User: The target is mRNA interferase from Curtobacterium sp. Leaf261: MVIRRGDVHWARLTQTDGLVKRRPVLVVQADRFNRSRIGSVLVVPLTSNTAAGEYPGNVFVPSSVSGLARDSVVTTPEVRSLQRHEVDERIAELPLSLVRDVDRGLRLVLGL

The starting antibody Fv, numbered sequentially along each chain, is: VH: EVQLLESGGGLVQPGGSLRLSCAASGFPFEFYRMNWVRQAPGKGLEWVSSIDYDGRETYYADSVKGRFTISRDNSKNTLYLQMNSLRAEDTAVYYCAGQYSNGRLGVWGQGTTVTVSS VL: DIQMTQSPSSLSASVGDRVTITCRSSQRIEGEVNWYQQKPGKAPKLLIFVTTVLASGVPSRFRGSGSETDFTLTISGLQPEDSATYYCQQGYSDVLTFGGGTKVEIK

Predicted complex (target, then binder):
């Protein structure tokens, strides 16, 4: 499976209650690392709580471009490290305009 | 309460200069991309310029490139527009506006009026 | 720059009517069209974003639609308070652009 920055994938995420749920995530790891032998992938989850789209750094993603059933929000503060085997099938490739919005949000939330 | 308050408008001769300010309060100004949008009398909205939250990236409409400079001071929660080499067609109400994702302008000031006339 | 061509420039309609405003972009913009309402003497107010999503507090009689380069704002059941000028705006580029505006008057 090819993992590319800017792609939306299903992934197996451990929730705060310890349960593992299948959730959509955006790959934010640079492709140089994605093509390497590194075993981990940096991702940001998408939430269907669209009110989160007004929080600083978050990015509203219409269902028409995410391939998901509902509108969603990339929650840039929730950067997660997953093992490659926890990243499942690709759903969609985000438009470059939205990837730029995510880049700005990551810069903000990470203090870069 | 969220407020954006523009100031510094006035009457100026062609070729003159003016500096606009936009003071933000009740709004976490330092986290948002900021914009200037103008509206000439009886005309539509025209985007003028934007600046990223940390000032690193700036963008300008072709009509103002080389003449206008956008800047911000996050320690004072203030956005600026330095306008040089003013022309009659720069006559407008100037709004500052806060930008969310998707390029949407969700927070607006009340505007300040610039008149360029001999 | 991405040009946004808005039509009509003005319209006159009665309370209860359905009105439609169109906006065409000079290139594909991935549905990143935002709509604003402006009443005389006031700043614009965000009405709809990303083609279809109502901003907070906006009545459901407002609807957005469209794809690729063709976008519409529809008001179903026009009310007196909807008398305003409406603008489309593309948010796709870092250089934002607005349509020319549509003035909606109540007969």
């Amino acid at each position: 499976m090819v993992i590319r920055r800017g792609d939306v994938h299903w992934a197996r995420l451990t929730q705060t209650d310890g349960l593992v749920k299948r959730r959509p995530v955006l790959v934010v790891q640079a492709d140089r690392f994605n093509r390497s032998r590194i075993g981990s992938v940096l991702v940001v989850p998408l939430t269907s709580n669209t009110a989160a789209g007004e929080y600083p750094g978050n990015v509203f993603v219409p269902s028409s471009v995410s391939g998901l059933a509902r509108d969603s929000v990339v929650t840039t503060p929730e950067v997660r490290s997953l093992q490659r085997h926890e990243v499942d099938e690709r759903i969609a490739e985000l438009p470059l305009s939205l990837v730029r919005d995510v880049d700005r949000g990551l810069r903000l939330v990470l203090g870069l | 309460e969220v407020q954006l308050l523009e100031s510094g408008g006035g009457l100026v001769q062609p070729g003159g200069s003016l500096r606009l300010s936009c003071a933000a309060s009740g709004f976490p100004f330092e986290f948002y991309r900021m914009n200037w949008v103008r509206q000439a009398p009886g005309k539509g909205l025209e985007w003028v310029s934007s600046i990223d939250y940390d000032g690193r990236e700036t963008y300008y409409a072709d009509s103002v490139k080389g003449r206008f400079t956008i800047s911000r001071d996050n320690s004072k929660n203030t956005l600026y527009l330095q306008m040089n080499s003013l022309r009659a067609e720069d006559t407008a109400v100037y709004y500052c506006a806060g930008q969310y994702s998707n390029g949407r302008l969700g927070v607006w000031g009340q505007g300040t009026t610039v008149t360029v006339s001999s | 720059d991405i040009q946004m061509t808005q039509s009509p420039s003005s319209l006159s309609a009665s309370v209860g009517d359905r009105v439609t405003i169109t906006c065409r972009s000079s290139q594909r913009i991935e549905g990143e069209v935002n709509w604003y309402q402006q009443k005389p003497g006031k700043a614009p107010k965000l009405l709809i974003f990303v083609t279809t999503v109502l901003a907070s507090g906006v009545p459901s009689r407002f609807r957005g639609s469209g794809s690729e380069t063709d976008f519409t704002l529809t008001i179903s059941g026009l009310q007196p308070e909807d008398s305003a000028t409406y603008y489309c705006q593309q948010g796709y580029s870092d250089v934002l652009t607005f349509g020319g505006g549509t003035k909606v008057e109540i007969k």

Advisor: All structures and binding changes here are computational predictions, not observations.

User: Does H:F31L/L:E30R reduce binding to the target?

Advisor: Yes, it reduces predicted binding. Heavy-chain H:Leu31 still meets the target's Pro56 and Leu108, and light-chain L:Arg30 still meets its Pro95, so the contacts don't explain the loss. The starting antibody remains the working design.

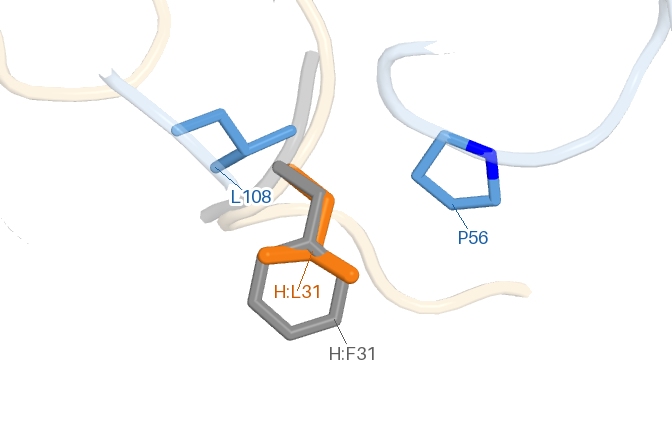
H:F31L is shown with the old side chain gray, the new one orange and target residues Pro56 and Leu108 blue. Only one of the repeated predictions is pictured each time, with dashes for its possible hydrogen bonds; some don't hold up in repeat predictions, and the text doesn't count them.

User: Following H:R104V, how does the candidate compare with the working design?

Advisor: It is predicted to bind worse. H:Arg104 hydrogen-bonds to the backbone of target Gly53, whereas valine, short and nonpolar, finds no lasting partner. Nearby, H:Ser101 shifts its hydrogen bond along the target backbone from Phe60 to Asn58.

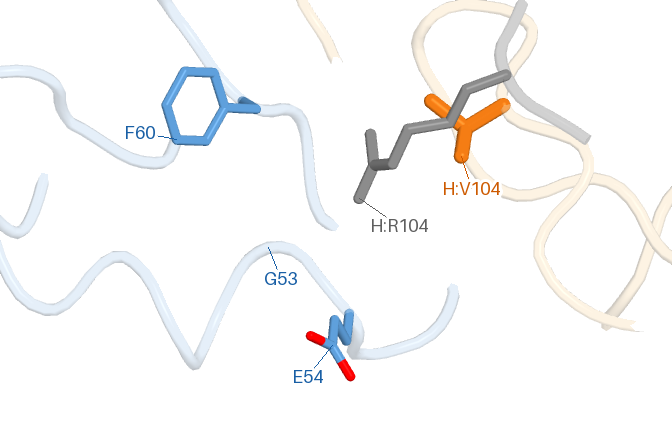
H:R104V is shown with target Gly53, Glu54 and Phe60.

User: Rate H:S101R: helps, hurts, or neutral?

Advisor: It hurts badly in the prediction. H:Ser101 rests against target Val59 and bonds to the Phe60 backbone. The arginine candidate can't be placed reliably, so its contacts are unknown, though a long, charged side chain may be hard to accommodate here.

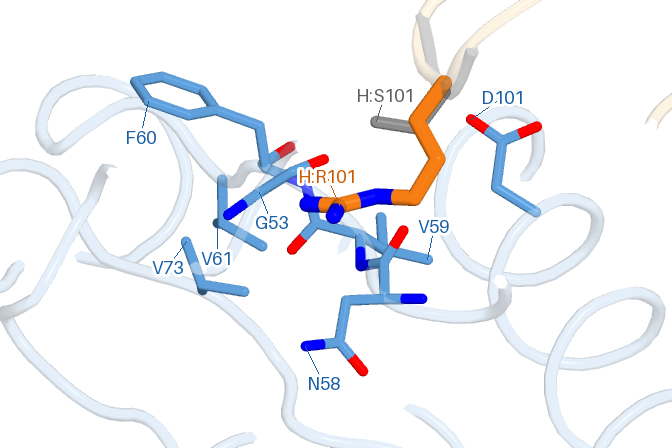
H:S101R is laid onto the earlier design's pose, among target residues including Asn58, Val59, Phe60 and Asp101.

User: Would H:Y32H/H:Y100L/L:G31V be expected to raise or lower binding?

Advisor: Raise it, most likely, and this becomes the working design. L:Val31 reaches target Val65, a hydrophobic contact that glycine lacks. H:His32 only grazes target Pro56, where tyrosine sits snugly, and H:Leu100, like its predecessor, just brushes target Glu54.

Elsewhere, H:Arg104 gains a salt bridge to target Glu54, H:Asn102 gains a hydrogen bond to Asp101, and H:Ser101 trades the Phe60 backbone for that of Asn58. The swaps come together, so none can take sole credit.

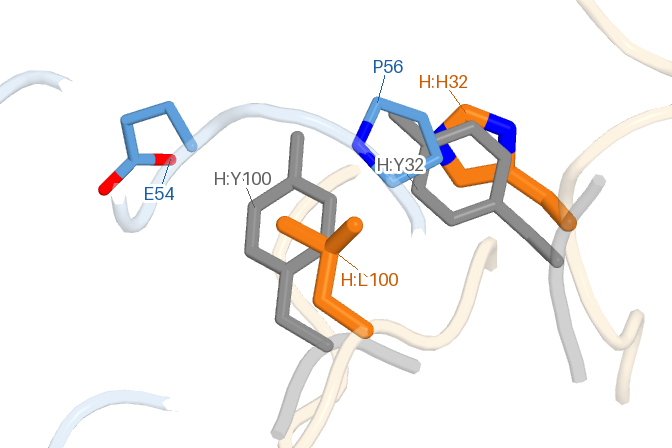
H:Y32H and H:Y100L appear beside target Glu54 and Pro56.

User: Does H:N102L/L:V53F reduce binding?

Advisor: Yes, predicted binding falls sharply. H:Leu102 lies against target Leu98 and Asp101 and keeps its backbone bond to Asp101, but cannot make asparagine's side-chain bond. L:Phe53 adds target Asp71 to valine's contacts with Phe60 and Pro62. Meanwhile, H:Ser101 loses target Asn58 and Val59, and H:Arg104 loses its salt bridge. The added packing apparently doesn't repay these losses.

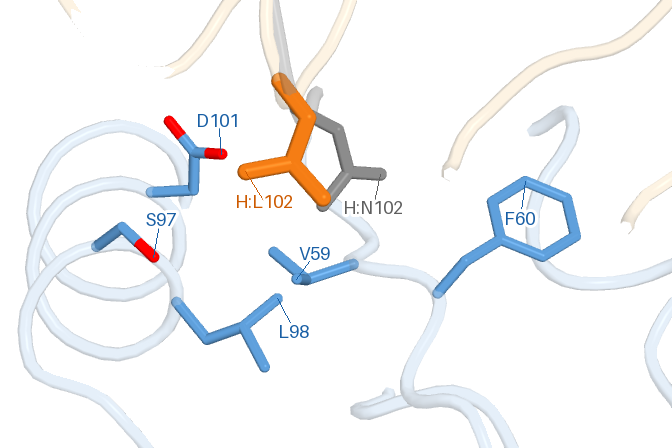
H:N102L is shown among target Val59, Phe60, Ser97, Leu98 and Asp101.

User: Following H:N102L/L:T52S, how does binding compare?

Advisor: It is predicted to be far worse. H:Leu102 again trades a hydrogen bond to target Asp101 for packing. L:Ser52 gives up threonine's faint touch on target Pro62, and L:Glu30 loses its bond to the Leu96 backbone. Shared by two large losses, leucine is the likelier cause, though it isn't tested alone.

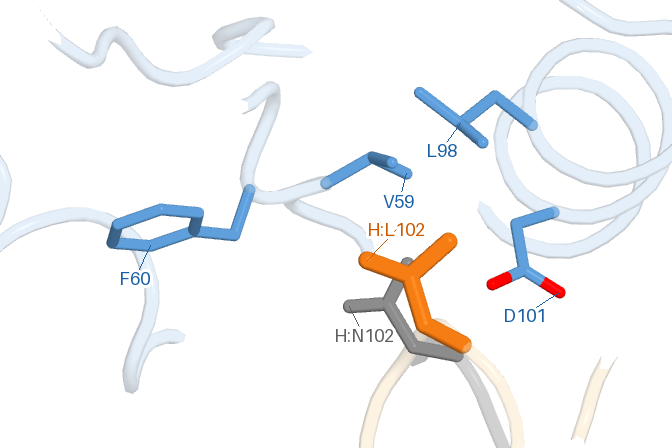
H:N102L appears with target Val59, Phe60, Leu98 and Asp101.

User: Does H:N102R help, hurt, or make no difference?

Advisor: It hurts predicted binding severely. No trustworthy pose emerges to show what becomes of asparagine's bonds to target Asp101. Even with that acid nearby, a positive charge is not enough, which suggests that the site needs a compact polar group.

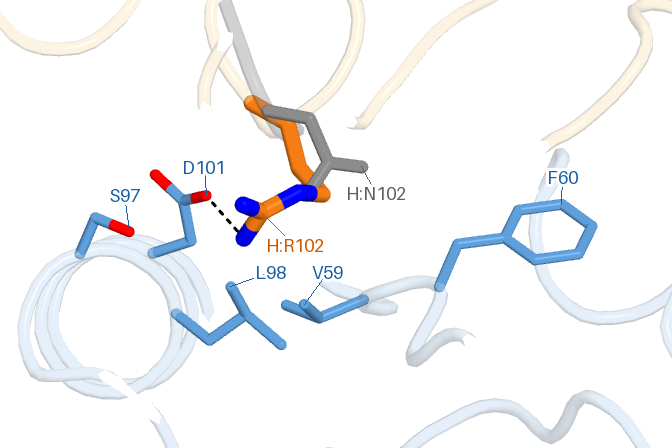
H:N102R is shown with target Val59, Phe60, Ser97, Leu98 and Asp101.

User: Relative to the working design, should H:Y53I/L:V50A raise or lower binding?

Advisor: Lower it, the model suggests. H:Ile53 retains the contact with target Leu108, and L:Ala50 the one with Pro62, but these smaller side chains may cover their nonpolar partners less well. H:Asn102 also exchanges a bond to target Asp101 for one to the Phe60 backbone. The effects of the two swaps can't be separated.

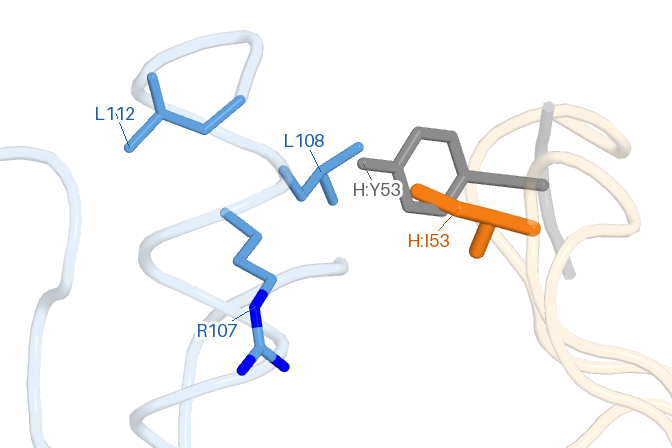
H:Y53I appears beside target Arg107, Leu108 and Leu112.

User: Does H:R104K reduce binding?

Advisor: No, predicted binding holds, and the working design stays as it is. Lysine only skims target Gly53 and Phe60, losing arginine's Gly53 hydrogen bond and Glu54 salt bridge, while H:Asn102 gains a bond to the Phe60 backbone. Since valine does worse here, length or positive charge may matter more than those exact bonds.

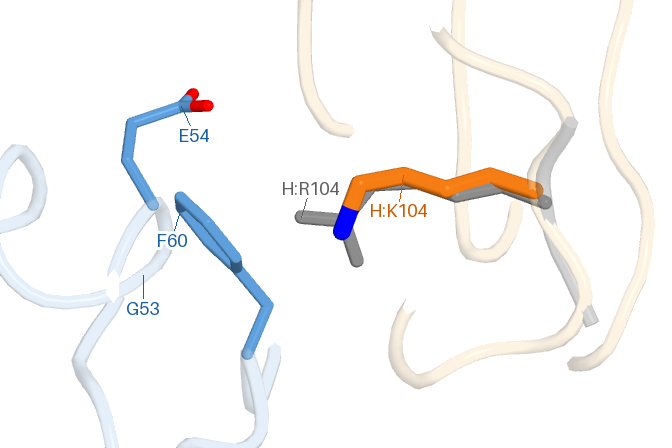
H:R104K is shown with target Gly53, Glu54 and Phe60.

User: Following L:T52S/L:Y92N, how does the candidate compare?

Advisor: It binds comparably in the model and isn't carried forward. L:Tyr92 lies against target Ser97 and Arg100, whereas L:Asn92 bonds to Arg100 through its own backbone. L:Ser52 loses touch with target Pro62, and L:Val31 with Val65. New bonds from H:Tyr53 and H:Asn102 to the target backbone may compensate.

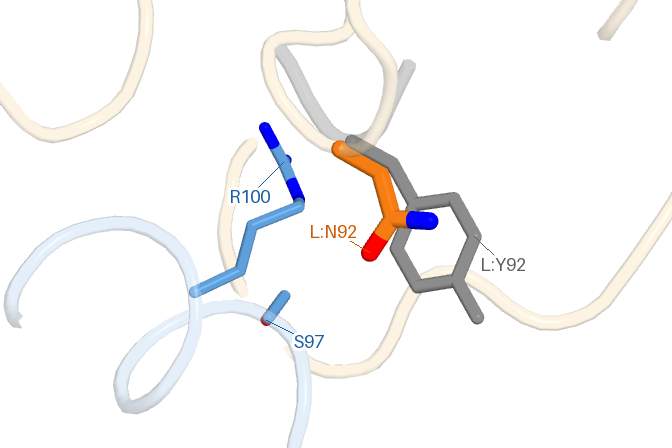
L:Y92N appears beside target Ser97 and Arg100.

User: Rate H:L100F/H:S101F: helps, hurts, or neutral?

Advisor: Neutral, by prediction, so neither swap is kept. H:Phe100 still hardly reaches target Glu54. H:Phe101 loses serine's bond to the target's Asn58 backbone but spreads across Gly57, Val59, Arg104, Gly105 and Leu108. A large side chain can apparently fit here, so bulk alone seems not to explain arginine's result.

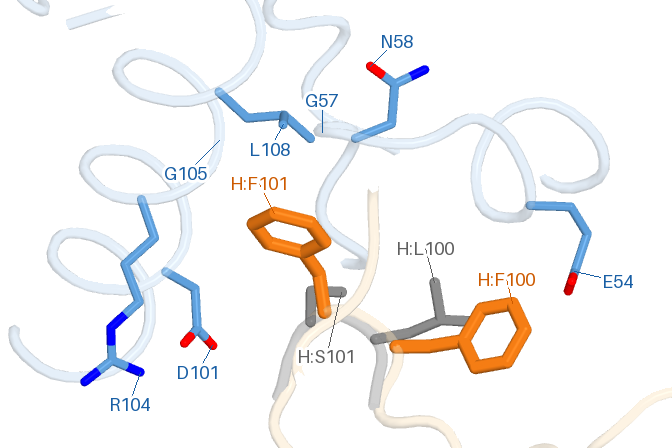
H:L100F/H:S101F is shown among target residues including Glu54, Gly57, Arg104 and Leu108.

User: Would H:F31L/L:E32K be expected to raise or lower binding?

Advisor: Raise it, most likely, and both swaps join the working design. L:Glu32 puts a negative charge near target Asp101. L:Lys32 forms a salt bridge there instead, keeps hold of Ser97 and reaches Leu98, although it also approaches the positive Arg100. H:Leu31 keeps target Pro56 but loses Leu108. The charge reversal is the plausible source of the gain, but no candidate isolates it.

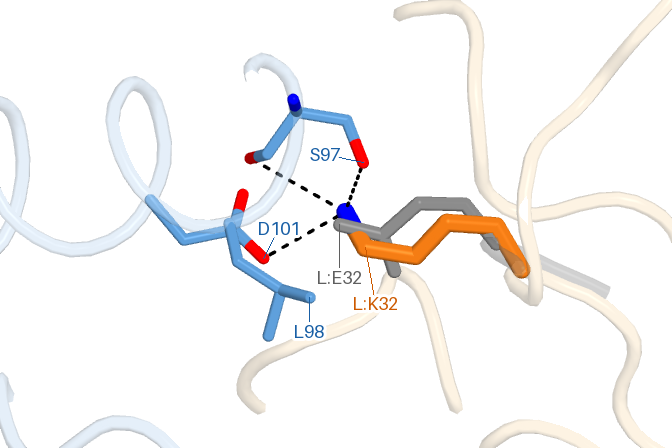
L:E32K appears with target Ser97, Leu98 and Asp101.

User: Does L:E30Q/L:F49Y reduce binding?

Advisor: Yes, the predicted drop is large. L:Gln30 keeps target Pro95 and Ser97 but loses glutamate's bond to the Leu96 backbone. L:Tyr49 meets target Phe60 as phenylalanine does. H:Ser101 also loses target Val59 and Phe60, and L:Lys32 loses a bond to Ser97. Acidic side chains suit the exposed backbone amides at the start of a helix, which may favor glutamate beside Leu96, though the added tyrosine hydroxyl could also matter.

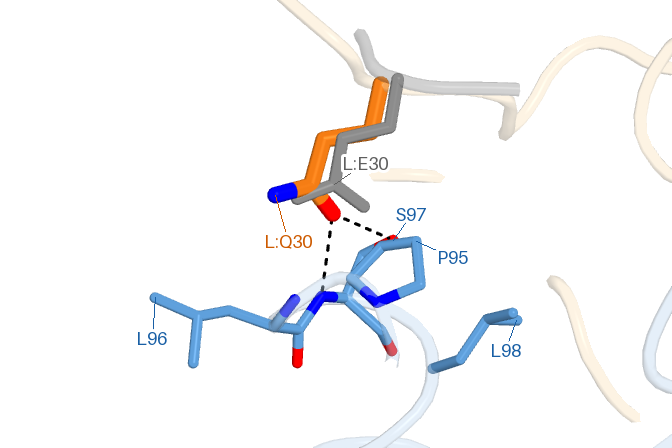
L:E30Q is shown with target Pro95, Leu96, Ser97 and Leu98.

User: Following H:N102W/L:V53Q, how does binding compare?

Advisor: It is computed to be far worse. In the working design, H:Asn102 bonds to target Phe60 and Asp101, and L:Val53 leans on Phe60. The candidate's pose is too uncertain to read. Crowding by tryptophan would fit the other losses at H:102, but glutamine may contribute too.

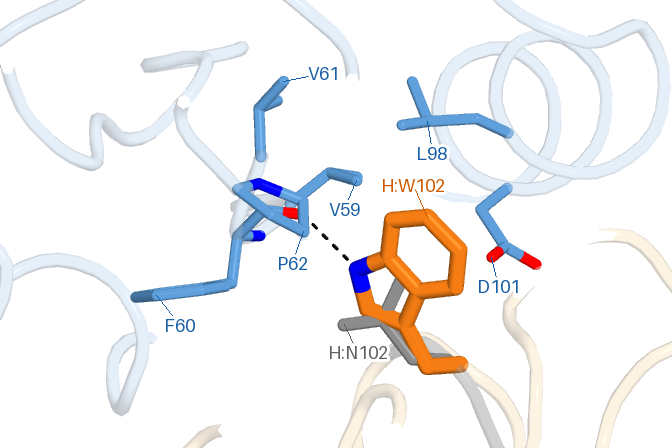
H:N102W appears among target residues including Val59, Phe60, Leu98 and Asp101.

User: How does H:S101N rate: helpful, harmful, or neutral?

Advisor: It helps predicted binding and enters the working design. Serine contacts target Val59 and Phe60, whereas H:Asn101 nestles against Asn58 and hydrogen-bonds to the backbones of Gly53, Tyr55 and Asn58. An amide both donates and accepts hydrogen bonds, which probably suits this stretch of backbone better than serine, arginine or phenylalanine does. The gain comes despite lost bonds elsewhere, including that of H:Arg104 to target Gly53.

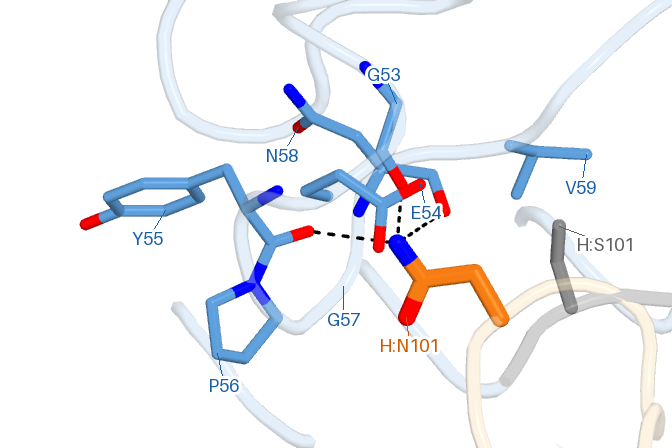
H:S101N is shown beside the target segment from Gly53 to Val59.

User: Relative to the working design, should H:Y53H/L:V53L raise or lower binding?

Advisor: It is expected to raise it, and both swaps are kept. H:His53 preserves tyrosine's contact with target Leu108. L:Leu53 extends beyond target Phe60 to Pro62 and Asp71, and H:Asn101 gains a bond to the Gly57 backbone. Broader packing may help, but phenylalanine at L:53 reaches the same residues in a losing candidate, and neither swap is tested alone.

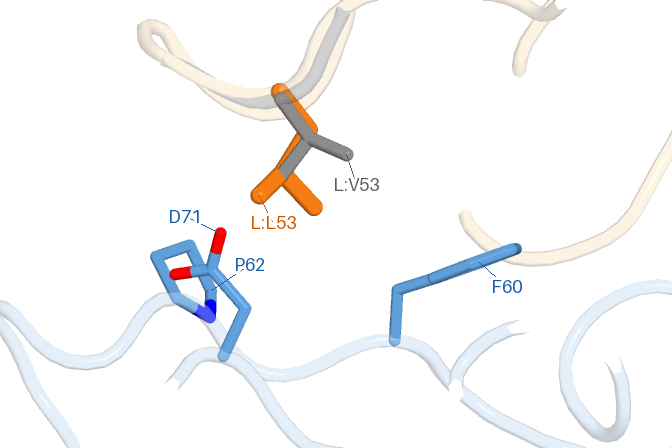
L:V53L appears with target Phe60, Pro62 and Asp71.

User: Which design is best overall?

Advisor: This latest working design, which is predicted to bind far better than the start. It carries H:F31L/H:Y32H/H:Y53H/H:Y100L/H:S101N and L:G31V/L:E32K/L:V53L.

Its sequence is: VH: EVQLLESGGGLVQPGGSLRLSCAASGFPFELHRMNWVRQAPGKGLEWVSSIDHDGRETYYADSVKGRFTISRDNSKNTLYLQMNSLRAEDTAVYYCAGQLNNGRLGVWGQGTTVTVSS VL: DIQMTQSPSSLSASVGDRVTITCRSSQRIEVKVNWYQQKPGKAPKLLIFVTTLLASGVPSRFRGSGSETDFTLTISGLQPEDSATYYCQQGYSDVLTFGGGTKVEIK

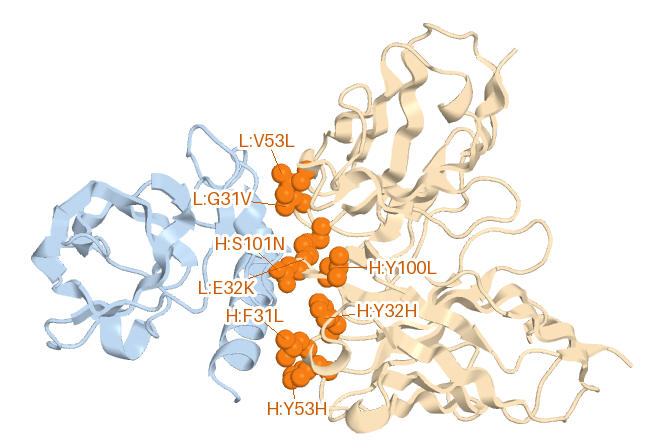
The final complex shows the target in pale blue, the binder in pale orange and the side chains that differ from the start as orange spheres.

User: What does this target want from a binder?

Advisor: The predictions favor compact polar side chains in CDR-H3: H:Asn101 for the target backbone between Gly53 and Asn58, and H:Asn102 for that of Phe60.

They also favor complementary charges, with L:Lys32 facing target Asp101 and arginine or lysine at H:104 near Gly53 and Glu54. L:Glu30 bonds to the start of the target helix at Leu96 and Ser97, and L:Asp94, never varied, pairs with target Arg104.

Nonpolar contacts complete the modelled interface. L:Phe49, L:Val50 and L:Leu53 cover target Phe60 and Pro62, L:Val31 meets Val65, and H:Leu31 and H:His53 share Leu108.

The predictions argue against replacing H:Asn102 with anything greasy or large, and against arginine at H:101 or valine at H:104. Less certainly, since the swaps come in pairs, they discourage removing the acid at L:30 or trimming L:Val50.